Swaps in a minibinder against a DUF86 domain-containing protein

The target is a DUF86 domain-containing protein from Streptosporangiaceae.

Target sequence: MTPKSSTRRDELYLSDIVRSARSIATFLKGVEEDQWLRDEQLQSAVQWKIMNIGEAANGLSEAARARRPEIPWREIRGLRNILAHAYFSVDLGAVWRTSRIDVPVMERQALDLLWLINPEVAKQLETDGGSAGG

Starting binder sequence: QNVMTDEQLKRLARIIKIVQEEADELDEEAKELEEELEDDPDDEDLEEDLEDVIFFRDRIKRQLLFLEQFEAQQKRNRRKKKKDDDDD

In silico complex, binder last:
């Protein structure tokens, strides 16, 4: 087994969680809930990014998740299914609350874990690497 | 009956379009990095950047495939529902 390739994949999944969370924050900057409820394209973009967070969390190795077991991995991984289960009755209020309350916490949790796994990558992501390019 | 409404199908189509646009952006970024690597084939930083872009692109394309297959299934379900309603 090649620890380098497994560790690199965990780093990419964590980076994707952070970038997706930042995208949601950017999309919603200055947006009130009434605006959110009227903007179907914004809703779709945010829903996709939430699904992406859940899928990235499912891609993380058990070893990576075990380094921060206090992070609610089951709930974060469940975000993968939110769109699949809700395609027939989307609860836009729940999506709004997840986006404004839970996602910023997930960003910090993913970044903190990235600091444990590879501080050099985490430092780059905080300055300009994963979200801004180098 | 759990058949998508017109609104739900429009939402799914918008999500598919957004994901396709991201895949296209990653394809363009990969192309740009490949061109840079042609000029400097031993640049390990460029090679790693290309590998990262390909990783994200392949994952986005798998998501796109899932969503397109889901859309196709929902359209089939709507045709069956319409046929059953016409028979009633």

All complexes here are predicted structures, and every effect on binding is computed from them rather than measured.

The first mutant changes the binder's Ile15 to Gly and is predicted to be deleterious. In the parent, here the starting design, Ile15 sits in the first helix and rests against the target's Ser44. The mutant cannot be placed reliably on the target. Glycine removes the side chain and favors helices poorly, and either could contribute.

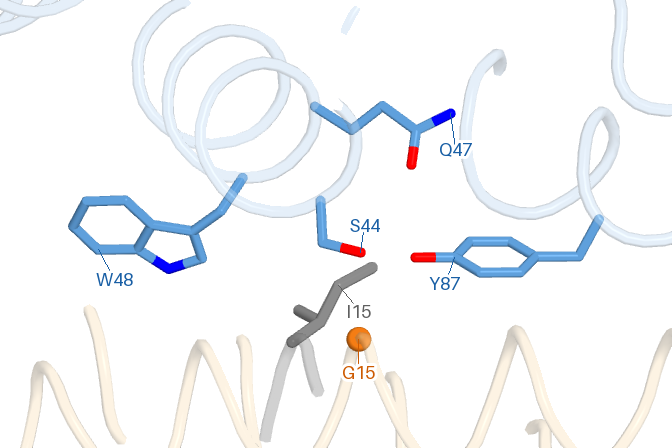
Ile15 to Gly near Ser44, Gln47, Trp48 and Tyr87, with the old side chain in gray, the new residue in orange and target residues in blue. The close-ups each come from a single predicted structure, whose polar contacts are dashed; only those that persist from model to model count as bonds in the text.

Glu48 to His, in the binder's second helix, is predicted to be neutral. The glutamate forms a salt bridge with the target's Arg8, which histidine only grazes. Small contacts shift elsewhere, but the bridge appears dispensable.

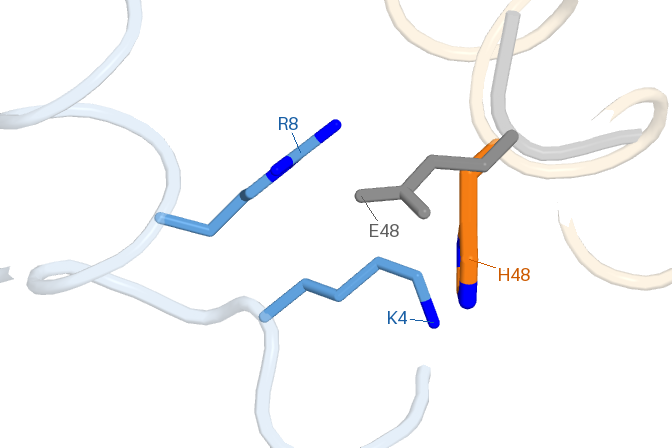
Glu48 to His, with the target's Lys4 and Arg8.

Glu22 to Asp together with Asp52 to Tyr is predicted to be deleterious. In the parent, Glu22 lies against the target's Trp48, while Asp52 pairs with the target's Arg8 and touches its Leu12. One swap shortens an acid and the other replaces an acid with a bulky ring. The modelled binding mode becomes uncertain, and we cannot separate their effects.

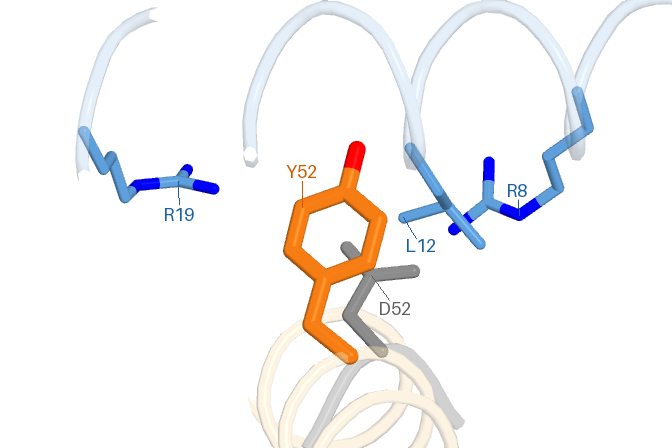
Asp52 to Tyr, with the target's Arg8, Leu12 and Arg19.

For Arg59 to Tyr with Ile60 to Ala, the prediction is strongly deleterious. Arg59 makes a salt bridge to the target's Asp16 and a hydrogen bond to its Asn52, and Ile60 leans on the target's Trp48. No dependable complex emerges. The larger ring at 59 or the lost hydrophobic bulk at 60 could be responsible.

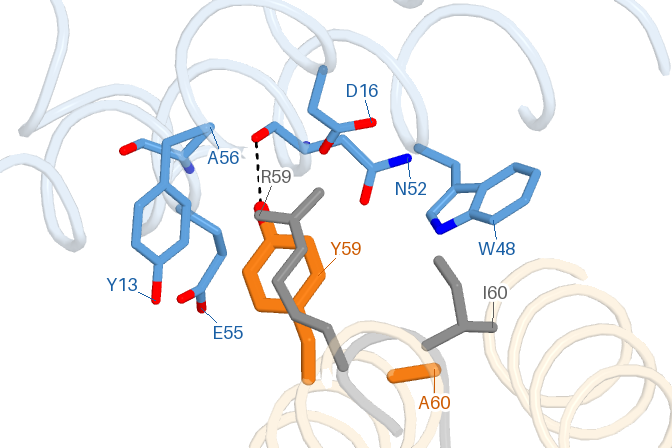
Arg59 to Tyr and Ile60 to Ala, near the target's Tyr13, Asp16, Trp48, Asn52 and Glu55.

Met4 to Leu with Phe70 to Leu comes out neutral in the prediction. Met4, in the binder's N-terminal loop, touches the target's Tyr87 and Phe88, and Phe70 also meets Tyr87. Leu4 keeps no consistent contact and Leu70 just brushes the target's Ala84, so the original contacts probably contribute little.

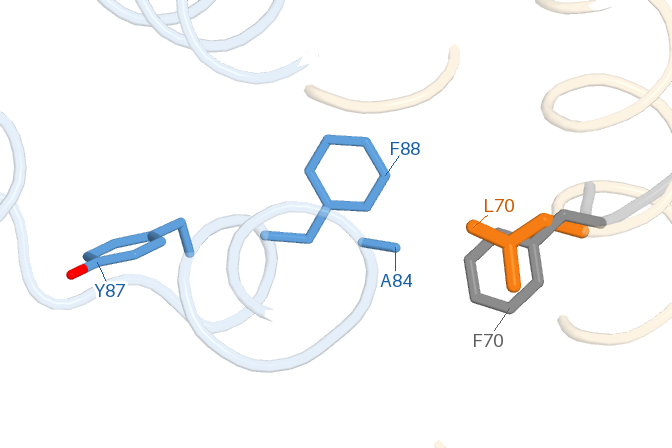
Phe70 to Leu, with the target's Ala84, Tyr87 and Phe88.

Phe55 to Ile is predicted to be deleterious. This ring on the binder's second helix spreads across the target's Arg9, Leu12 and Tyr13, and with isoleucine the placement of the binder becomes doubtful. Hydrophobicity alone seems insufficient, perhaps because a shorter, branched side chain cannot cover the same surface.

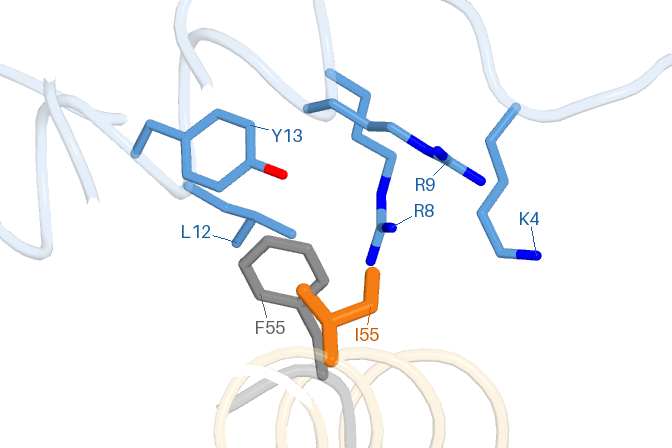
Phe55 to Ile, near the target's Arg8, Arg9, Leu12 and Tyr13.

The prediction for Glu48 to Gln is neutral. The amide still lies against the target's Arg8 but cannot form the salt bridge, while the binder's Phe55 trades a contact with the target's Arg9 for one with Pro3. The binder's Asp52 also pairs with Arg8 in the parent, which may make a second acid redundant.

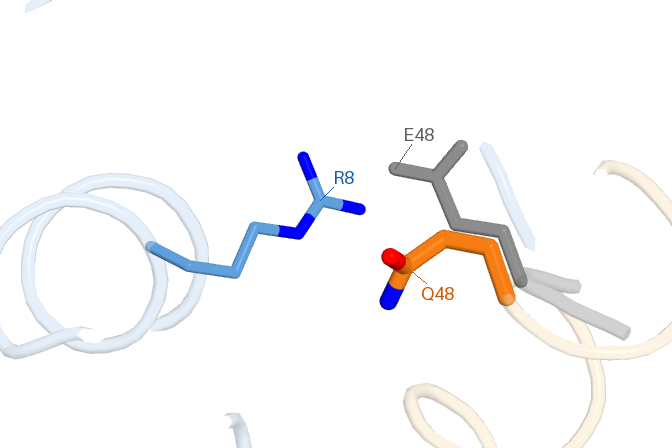
Glu48 to Gln, with the target's Arg8.

Changing Gln63 to Leu is predicted to be deleterious. From the second helix, Gln63 hydrogen-bonds to the target's Trp48, Asn52 and Glu55. Leucine is similar in size but can make none of these bonds, and the mutant has no trustworthy modelled position. A greasy side chain probably suits this partly polar patch poorly.

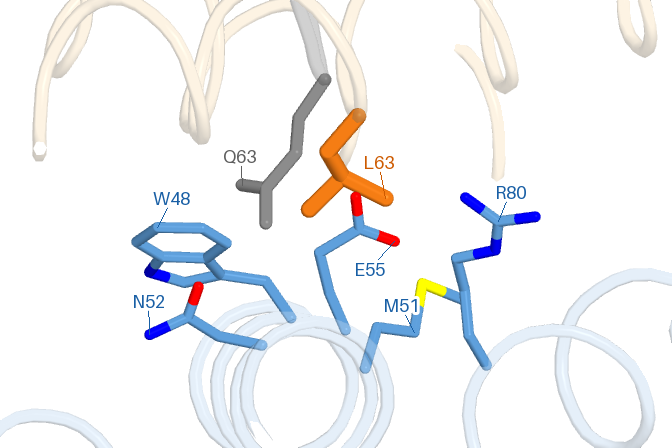
Gln63 to Leu, near the target's Trp48, Asn52 and Glu55.

Glu48 to Met is predicted to be neutral. Methionine lies along the target's Arg8 in place of the salt bridge, and the binder's Met4 and Phe70 slip off the target's Tyr87. Position 48 seems to accept quite varied chemistry.

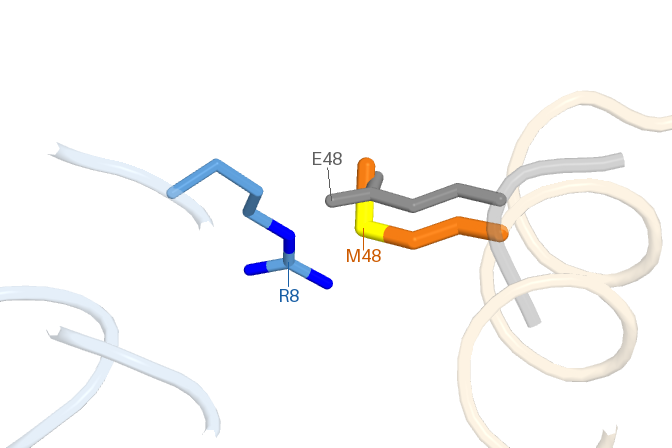
Glu48 to Met, with the target's Arg8.

Arg59 to His is predicted to be strongly beneficial, and this mutant becomes the parent. Histidine gives up the salt bridge to the target's Asp16, keeps the hydrogen bond to Asn52, and settles against Tyr13 and Glu55. Elsewhere, the binder's Glu22 gains a hydrogen bond to the target's Trp48 and a salt bridge to Lys49, and Ile15 reaches the target's Leu83. The binder's Ile18 loses its contact with Trp48, and Gln63 its hydrogen bond there. A compact polar ring may let both helices seat better.

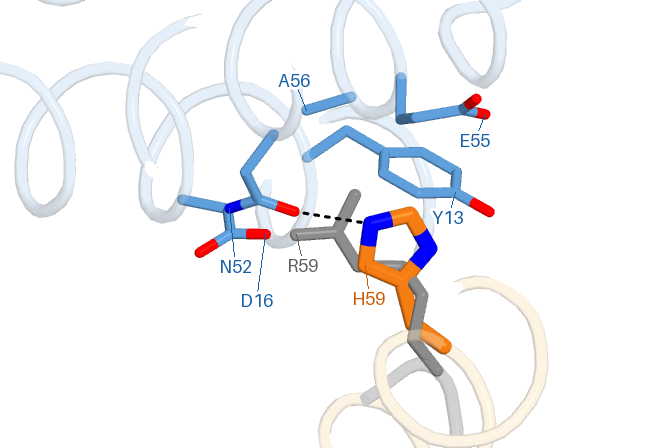
Arg59 to His, near the target's Tyr13, Asp16, Asn52 and Glu55.

On this parent, Ile15 to Met is predicted to be deleterious. Isoleucine touches the target's Ser44 and Leu83, whereas methionine reaches toward Gln47 and Trp48. The longer, more flexible chain apparently fits less well than the branched one.

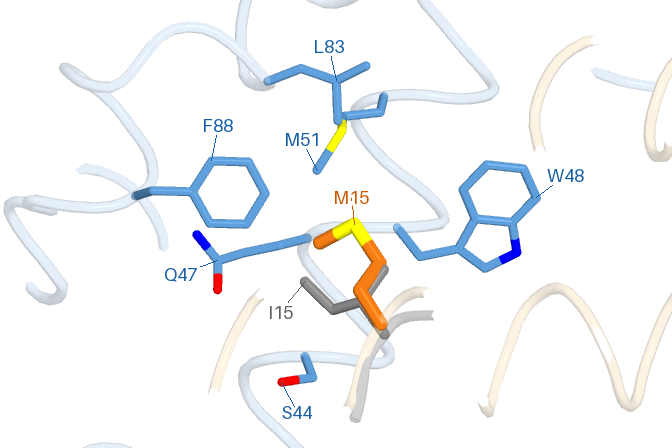
Ile15 to Met, near the target's Ser44, Gln47, Trp48 and Leu83.

Combining Phe56 to Leu and Gln63 to His gives a strongly deleterious prediction. Phe56 covers the target's Leu12 and Asp16, and leucine retains only Asp16. His63 touches the target's Trp48 and Glu55 much as glutamine does, while the binder's Ile15 moves from the target's Leu83 to Tyr87. Lost hydrophobic cover is plausible, but neither swap is tested alone.

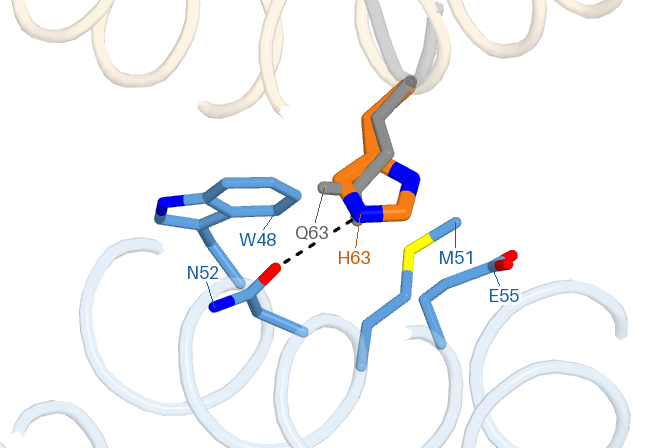
Gln63 to His, near the target's Trp48, Asn52 and Glu55.

Arg11 to Tyr, in the first helix, is predicted to be strongly deleterious. Arginine hydrogen-bonds to the target's Gln43. Tyrosine bonds to the Gln43 backbone and to Gln47, and also presses against Ser44 and Tyr87. These additions do not explain the result, though the ring may disturb the wider fit, since the binder's Gln8 leaves the target's Phe88 and Ile60 leaves Trp48.

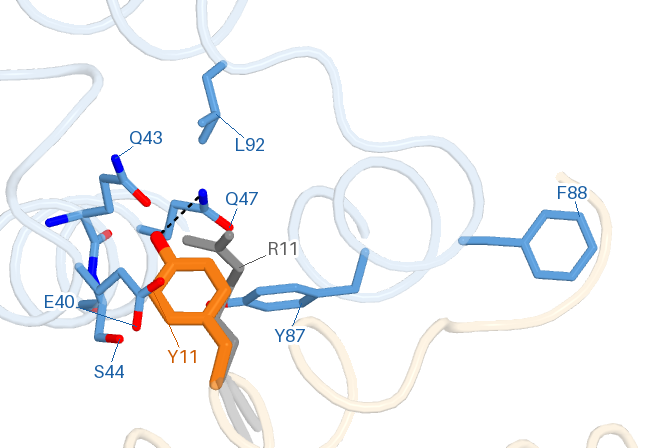
Arg11 to Tyr, near the target's Gln43, Ser44, Gln47 and Tyr87.

Lys10 to Arg has a neutral predicted effect. Neither side chain makes lasting contact with the target, and the positive charge on the first helix is preserved.

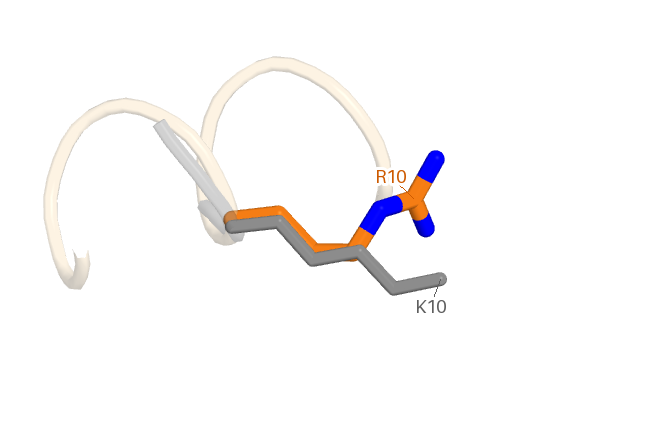
Lys10 to Arg, with no target residue close enough to be drawn.

Ile15 to Ser is predicted to be strongly deleterious. Serine abandons the target's Ser44 and Leu83 and hydrogen-bonds to Tyr87, which the binder's Leu12 now touches too. A small polar group seems a poor replacement for a well-fitted hydrophobic one, even with a new bond.

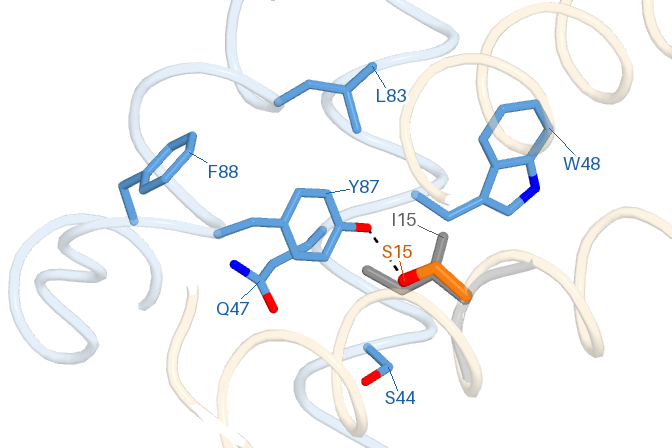
Ile15 to Ser, near the target's Ser44, Leu83 and Tyr87.

Gln63 to Trp with Phe70 to Tyr is predicted to be strongly deleterious. Trp63 keeps glutamine's contacts with the target's Trp48 and Glu55 and extends to Met51 and Arg80. Tyr70 meets the target's Tyr87, where this parent's Phe70 has no stable partner. The binder's Ile15 loses the target's Leu83, so the added bulk may shift the helices, though we cannot assign this to either swap.

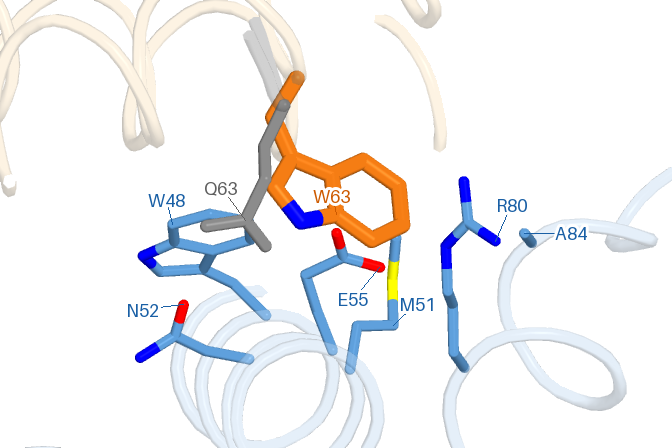
Gln63 to Trp, near the target's Trp48, Met51, Glu55 and Arg80.

Glu48 to Gln with Phe66 to Lys is predicted to be beneficial, and both swaps pass into the new parent. Gln48 gives up the salt bridge to the target's Arg8 and hardly reaches it. At 66, in the second helix, a hydrophobic contact with the target's Met51 gives way to a salt bridge with its Glu55. Since Gln48 alone is predicted to be neutral in the starting design, that bridge is the likelier explanation, but Lys66 is never tested separately.

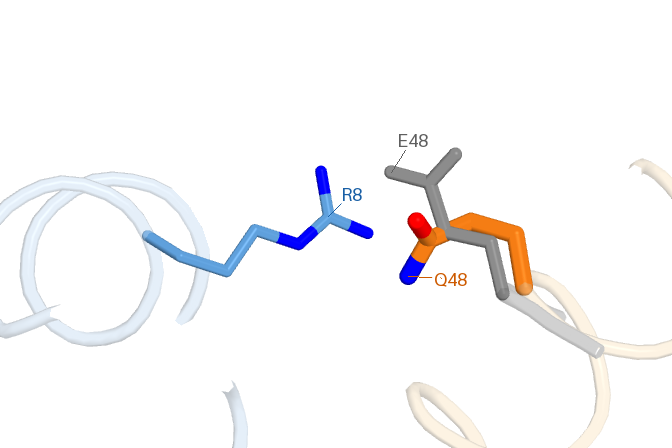
Glu48 to Gln, with the target's Arg8.

Leu12 to Met with Ile15 to Trp is predicted to be strongly deleterious. The binder's Leu12 has no regular partner, and Met12 only skims the target's Leu83. Trp15 keeps the contacts with the target's Ser44 and Leu83, bonds to the Ser44 backbone, and spreads to Gln47, Trp48, Met51 and Tyr87. Meanwhile, the binder's Gln8 no longer rests against the target's Tyr87, and Arg14 loses its hydrogen bond to Ser44. Crowding by tryptophan is possible, though its effect is not isolated.

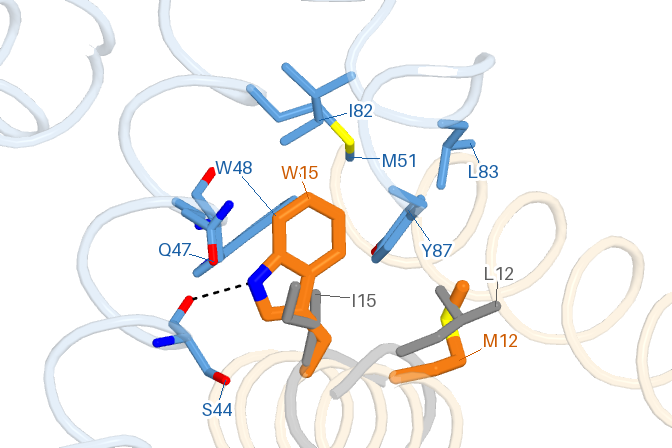
Ile15 to Trp and Leu12 to Met, near the target's Ser44, Gln47, Trp48, Met51, Leu83 and Tyr87.

The best design overall carries Arg59 to His, Glu48 to Gln and Phe66 to Lys. It is predicted to be far better than the start, and its interface is modelled with confidence.

Final binder sequence: QNVMTDEQLKRLARIIKIVQEEADELDEEAKELEEELEDDPDDEDLEQDLEDVIFFRDHIKRQLLKLEQFEAQQKRNRRKKKKDDDDD

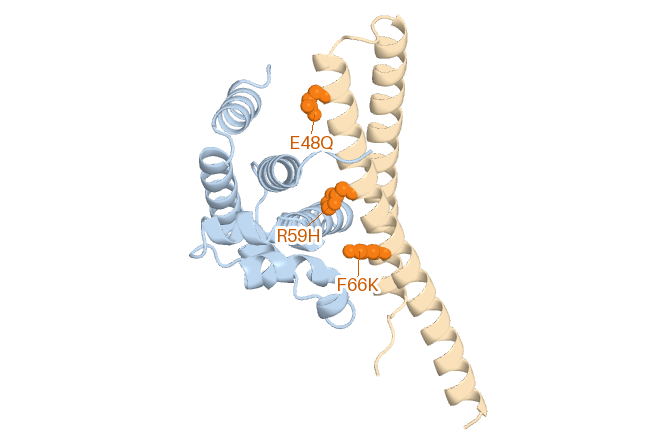
The whole final complex, with the target in pale blue, the binder in pale orange and the side chains that differ from the start as orange spheres.

Against this target, the predictions favor two helices with closely fitted side chains. On the binder's first helix, they favor isoleucine at 15, against the target's Ser44 and Leu83, and arginine over tyrosine at 11, bonding to Gln43 and Gln47. On the second, they favor an aromatic ring at 55 across the target's Arg9, Leu12 and Tyr13, histidine at 59 beside Asn52, glutamine at 63 beside Trp48 and Glu55, and probably lysine at 66 to pair with Glu55.

The binder's acids at 22 and 52, which pair with the target's Lys49 and Arg8, and its hydrophobic Phe56 and Ile60 also look worth keeping, although they are changed only in double mutants. Binder positions 4, 10, 48 and 70 appear more forgiving. The predictions disfavor shrinking or lengthening Ile15, making position 63 greasy, and adding large rings simply to touch more of the target, since the mutants with new rings at 11, 15 or 63 all fare much worse.